Substitutions in a nanobody against a DsrE family protein

The target is a DsrE family protein from Pseudomonadota, possibly a single domain of it: MGTAKTLVVLGRHDHTEAMRVAAGLTIFGHAVRLILMGGPVADTPENAVQAESLELADVEPETTVPDQGLPYLDTAALAAALATAEAVISL

The starting nanobody, numbered sequentially along its chain, is: QVQLQESGGGLEQPGGSLRLSCATSGVQYSPLFGGWYRQAPGKQRELVATFMDEVPAKYADFVEGRFTISRDNAKNTVYLQMNGLRPEDTAVYYCHALFEYGDSFLMRSYWGQGTQVTVSS

Every structure and every effect on binding here is a computed prediction, not a measurement.

We begin with D53->E/R108->F. The binder's D53, in CDR2, only grazes target R12, and its R108, in CDR3, grazes target E86 and A87. The result is predicted to bind more tightly than the start and becomes the working design. E53 forms a salt bridge with R12, plausibly thanks to its extra reach, and F108 rests against A87. Either could supply the gain.

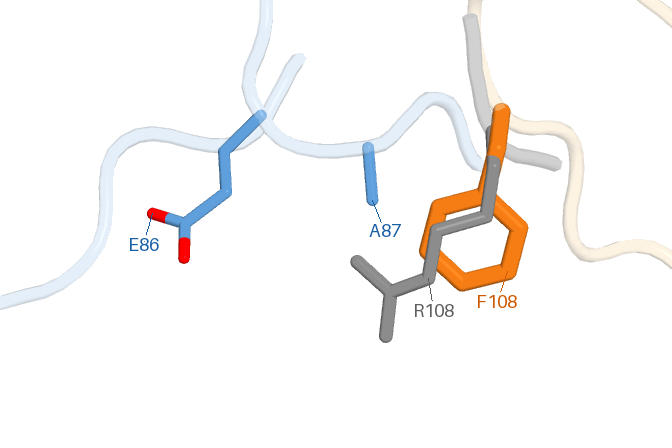
R108->F beside target E86 and A87, with the old side chain gray, the new one orange and target residues blue. Only one of the repeated predictions is pictured each time, with dashes for its possible hydrogen bonds; the discussion ignores those that don't recur across predictions.

Next comes F33->S/L98->V/F108->P/S109->A. F33, in CDR1, touches target L10, R12 and L82. In CDR3, L98 touches target L82 and V88, F108 touches A87, and S109 hydrogen bonds to the L82 backbone. Against the working design, predicted affinity drops sharply, and the model cannot place the binder reliably. Losing hydrophobic surface and a hydroxyl while adding a backbone-restricting proline may be too much at once.

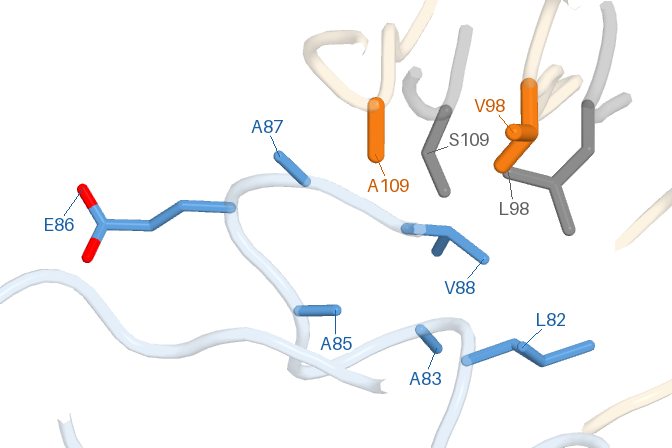
S109->A and L98->V near target L82, A83 and V88.

In F33->V/M52->Y/L98->I/L106->W, we change F33 and L98 again, along with M52, which lies against target T75, L78 and A79, and L106, which skims the target strand at A87, V88 and I89. The predicted grip is looser than before. V33 touches A79 and L82, Y52 touches M37 and L78, and W106 meets A87 and I89, while I98 keeps L82 but loses V88. That loss may matter, though no substitution is isolated.

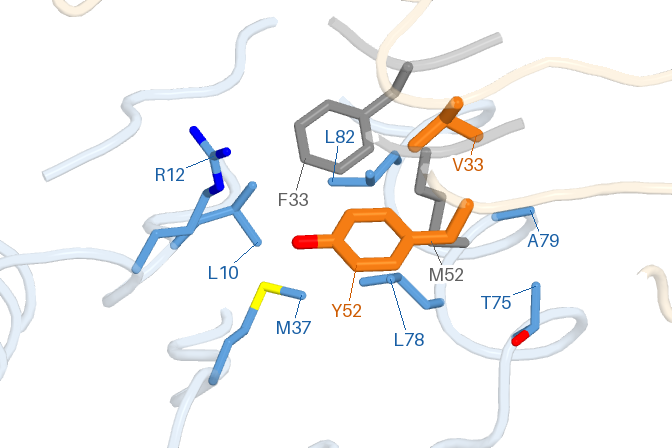
M52->Y and F33->V with target residues including M37, L78, A79 and L82.

Now consider L106->I/S109->N, which alters that light strand contact and the hydrogen bond to target L82. The prediction classes this variant as affinity-preserving, and we keep the working design. I106 stays marginal, while the N109 amide bonds to the backbone of target L82, A83 and A85. The binder's L47 and W111 lose contacts, which may offset the added bonds.

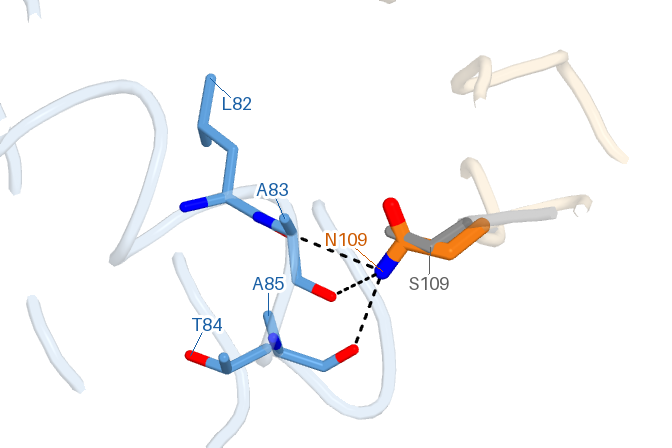
S109->N beside target L82, A83, T84 and A85.

K58->Q/L98->Y replaces a CDR2 lysine that touches target T75 and the leucine that touches target L82 and V88. This binder is predicted to be far weaker than the working design, with no dependable bound arrangement. A large ring with a polar tip may not fit between the target's helix and strand, although Q58 could share the blame.

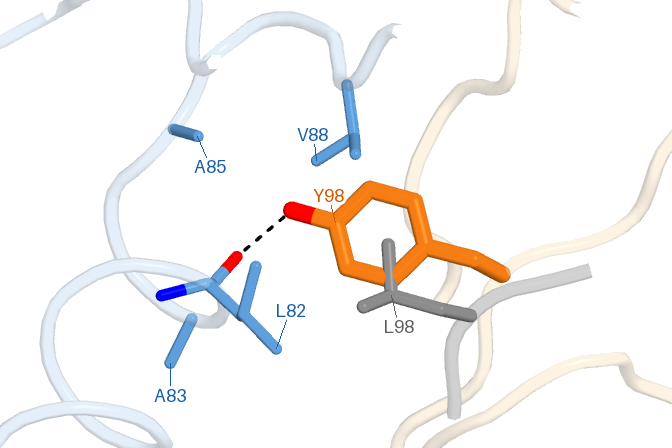
L98->Y among target L82, A83, A85 and V88.

M107->L changes a residue that pairs backbone to backbone with target V88 and also leans on it. Relative to the working design, it lowers predicted affinity. L107 keeps both interactions and adds target S90, so the contacts do not explain the decline. Perhaps flexible, unbranched methionine fits this surface more comfortably.

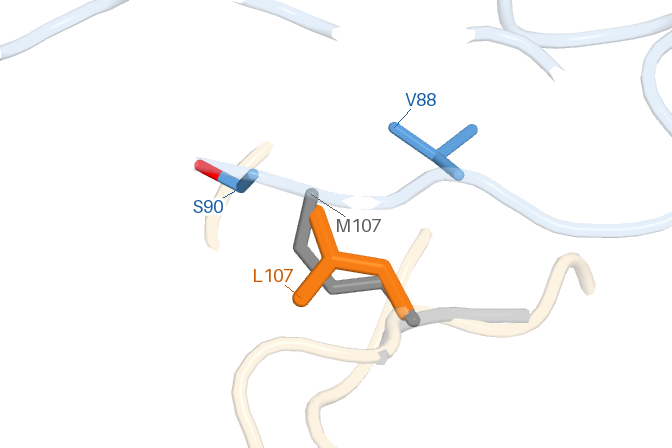
M107->L beside target V88 and S90.

With F33->Y/S109->L, we revisit the ring against target L10, R12 and L82, and the serine bonded to the L82 backbone. The modelled grip is much looser, and no trustworthy complex emerges. Leucine's side chain cannot hydrogen bond, and tyrosine brings a hydroxyl into largely hydrophobic surroundings. Either might be costly.

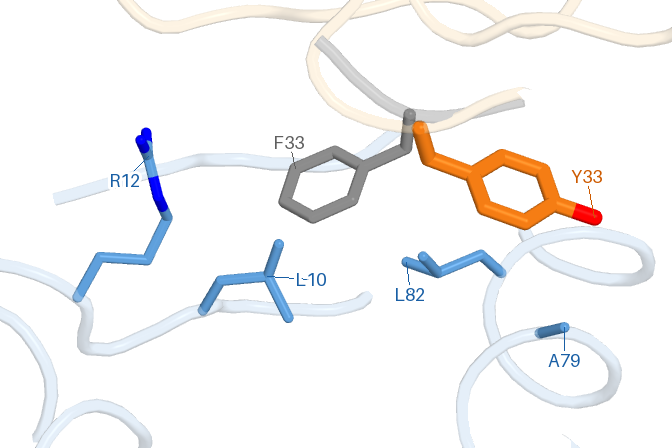
F33->Y near target L10, R12, A79 and L82.

F108->W enlarges the ring resting on target A87. It is computed to be affinity-lowering. W108 still touches A87, and the binder's S109 gains a hydrogen bond to the target's A85 backbone, so the contacts offer no clear cause. The small alanine may simply give a larger ring nothing more to hold.

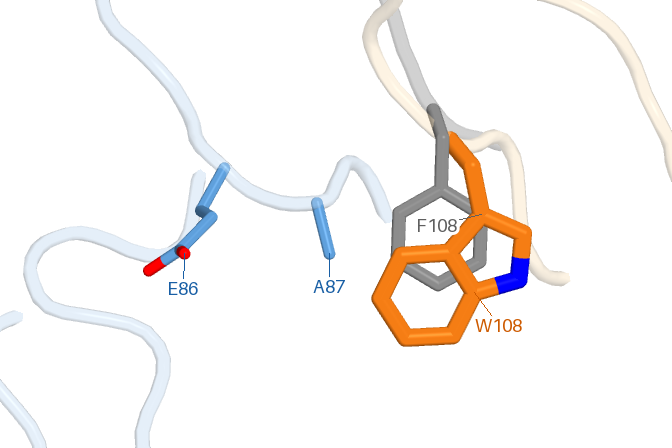
F108->W beside target E86 and A87.

Our next variant is F33->S/M52->D/F105->V/M107->L. F33 and M52 cover target residues including L82 and L78, while F105 touches target L91 and pairs with the S90 backbone, and M107 pairs with V88. The binder is predicted to be far weaker, and its placement is uncertain. Putting serine and charged aspartate against a hydrophobic helix face is a plausible cause, on top of a substitution at 107 that already fared poorly alone.

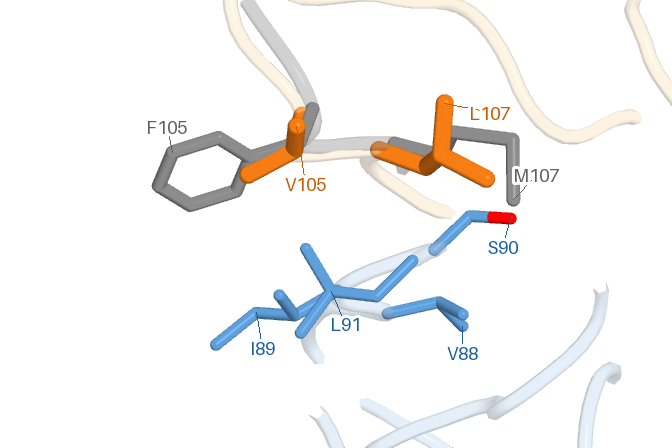
F105->V and M107->L along target V88, I89, S90 and L91.

L106->D puts a negative charge where leucine only brushes target A87, V88 and I89. Predicted affinity falls far below the working design's, and the model finds no convincing way to dock the binder. Even a light contact can be sensitive, probably because a carboxylate beside these nonpolar residues gives up water without gaining a partner.

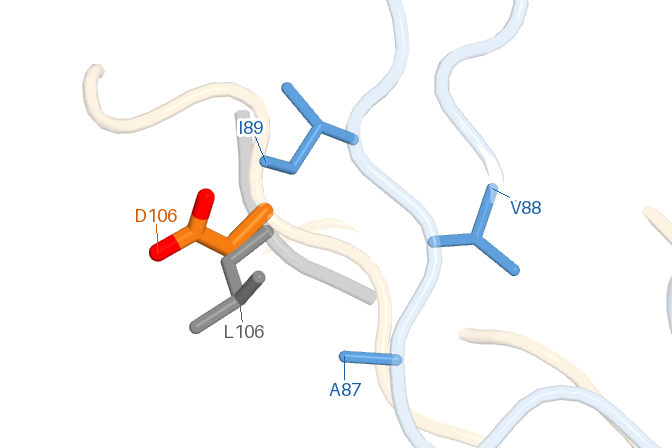
L106->D beside target A87, V88 and I89.

Then we have K58->Y/F105->V/L106->I/S109->N. The old residues touch target T75, the strand at S90 and L91, the strand around V88, and the L82 backbone, respectively. The predicted grip tightens, and this becomes the working design. Y58 lies against T75, V105 keeps the backbone pairing and adds I89, and N109 again bonds to L82, A83 and A85. Since the last two substitutions were neutral as a pair, the gain probably involves Y58 or V105, whose branched side chain suits a strand.

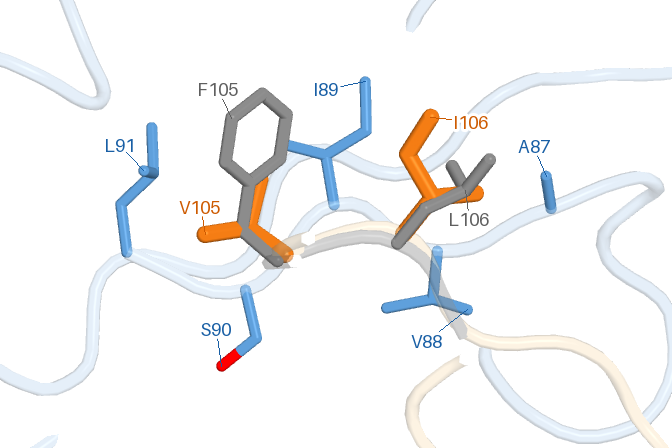
F105->V and L106->I along the target strand from A87 to L91.

F33->R/E100->K/M107->K/F108->R introduces positive charges. F33 now touches target A79 and L82, E100 has no steady partner, M107 meets target V88 and S90, and F108 meets A87. The variant is computed to be strongly affinity-lowering, with no reliable docking. Charges replacing hydrophobic contacts, on a surface that also carries target R12, are a likely reason.

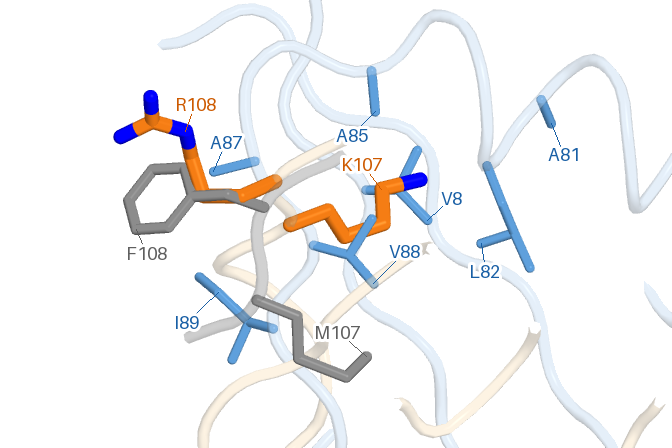
M107->K and F108->R, laid onto the earlier design's pose, near target residues including L82, A87, V88 and I89.

In F33->V/V55->L, we shrink the residue against target A79 and L82 and lengthen a CDR2 residue with no steady contact. The resulting binder is predicted to be tighter and becomes the working design. V33 only grazes L82, while L55 reaches target M37 and the binder's M52 trades M37 for A79. The new hydrophobic contact or the freed space may help, and the ring at 33 appears dispensable here.

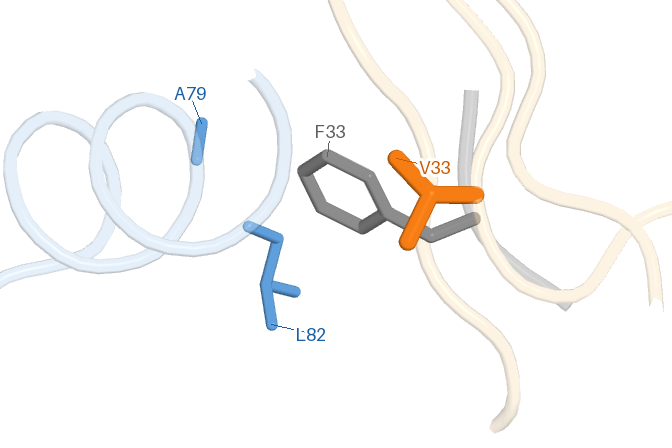
F33->V beside target A79 and L82.

Y58->F removes the hydroxyl from a ring that now touches target T75 and A76. Predicted affinity stays about at baseline, so we keep tyrosine. F58 makes the same contacts, suggesting that the hydroxyl contributes little.

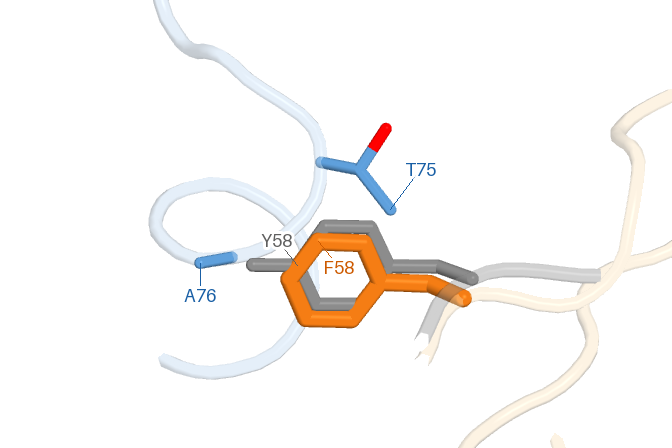
Y58->F beside target T75 and A76.

M52->V/L55->P alters the methionine on target L78 and A79 and the leucine on target M37. The modelled grip is about as tight as before, and the working design stands. V52 keeps only L78 and P55 has no steady contact, but the binder's T50 picks up A79. That may compensate, and the M37 contact seems not to be essential.

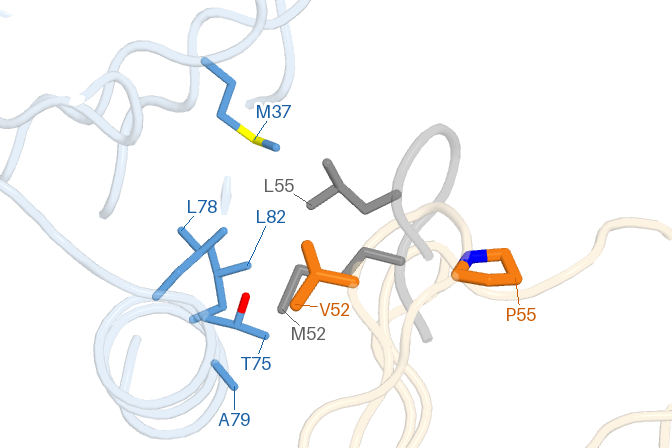
M52->V and L55->P near target M37, L78 and A79.

M52->W places a large ring system at that same site on target L78 and A79. It is computed to be affinity-enhancing, and we carry it forward. W52 spreads across target T75, L78, A79 and L82, and the binder's E54 gains a salt bridge with target R12. The gain could come from covering the hydrophobic helix face, from the repositioned loop, or both.

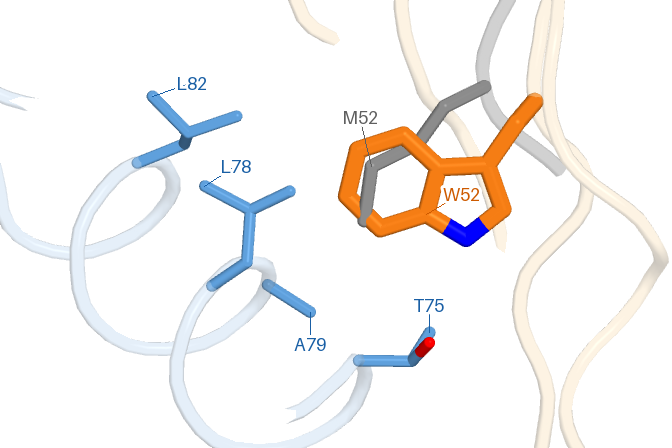
M52->W against target T75, L78, A79 and L82.

W52->Y/L55->G replaces that helix-covering tryptophan and the leucine touching target M37. This binder is predicted to be far weaker than the working design. Y52 leaves the helix to touch M37 and hydrogen bond with target R12, G55 has no steady contact, and the E54 salt bridge disappears. Tyrosine's polar tip may draw it away from the helix, and glycine may loosen the loop.

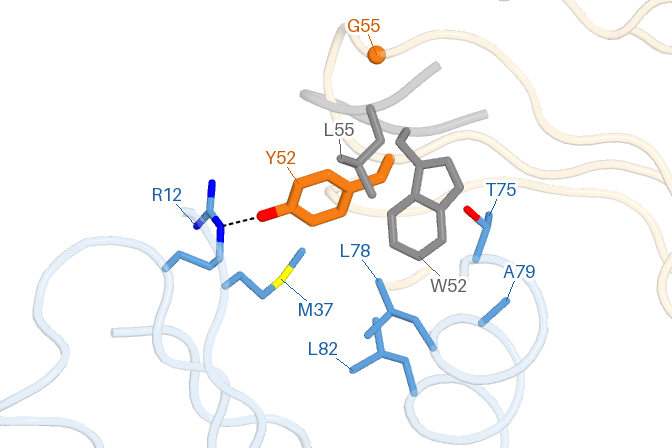
W52->Y and L55->G near target R12, M37, L78 and L82.

F99->I changes a CDR3 residue with no steady target contact. It leaves predicted affinity about where it was, and we keep phenylalanine. I99 finds no partner either, which probably explains the indifference.

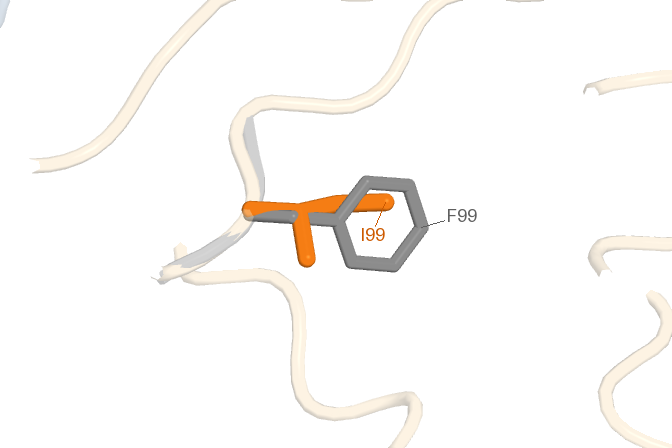
F99->I, with no target residue close enough to be drawn.

W52->I/F99->I pairs that same substitution with a smaller replacement for the tryptophan on target T75, L78, A79 and L82. The predicted grip is about unchanged, and the working design stays. I52 holds only L78 and A79, and I99 still has no steady contact. A well-placed hydrophobic side chain may therefore matter more at 52 than sheer size.

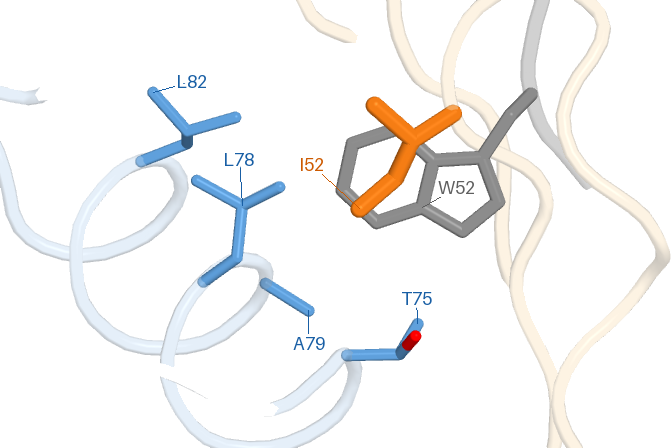
W52->I beside target T75, L78, A79 and L82.

The best design overall is the one reached with M52->W. It carries F33->V/M52->W/D53->E/V55->L/K58->Y/F105->V/L106->I/R108->F/S109->N, has a confidently modelled interface, and is predicted to bind far better than the start.

Its sequence is: QVQLQESGGGLEQPGGSLRLSCATSGVQYSPLVGGWYRQAPGKQRELVATFWEELPAYYADFVEGRFTISRDNAKNTVYLQMNGLRPEDTAVYYCHALFEYGDSVIMFNYWGQGTQVTVSS

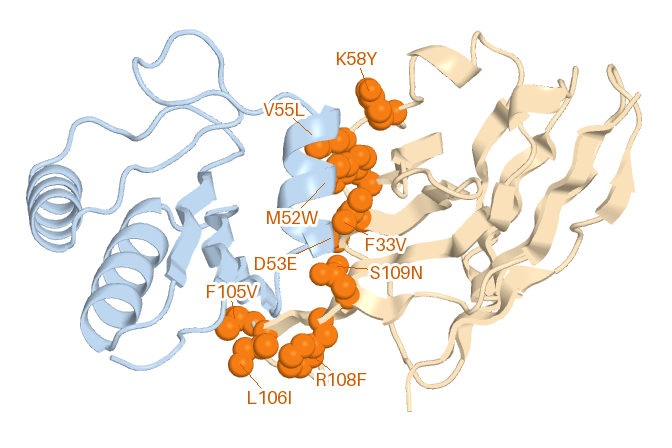
The final complex, with the target pale blue, the binder pale orange and side chains that differ from the start as orange spheres.

So what does this target want? The predictions favor hydrophobic cover for its helix from T75 to A83: tryptophan or isoleucine at binder position 52, tyrosine or phenylalanine at 58, and leucine at 98, bridging target L82 and V88. Along the target's strand, they favor backbone pairing from binder positions 105 and 107 to S90 and V88, with valine at 105, methionine at 107, leucine or isoleucine at 106, and phenylalanine at 108. The polar contacts they support are specific: glutamates at binder positions 53 and 54 facing target R12, and asparagine or serine at 109 bonding to the backbone at the helix end.

The predictions argue against aspartate at binder position 106, leucine at 107 and tryptophan at 108, each tested alone. Less directly, they warn against charges on the hydrophobic contacts, tyrosine at 52, replacing L98, and losing the hydrogen bond at 109. Throughout, the predictions favor side chains that fit, and extra contacts alone do not guarantee a better result.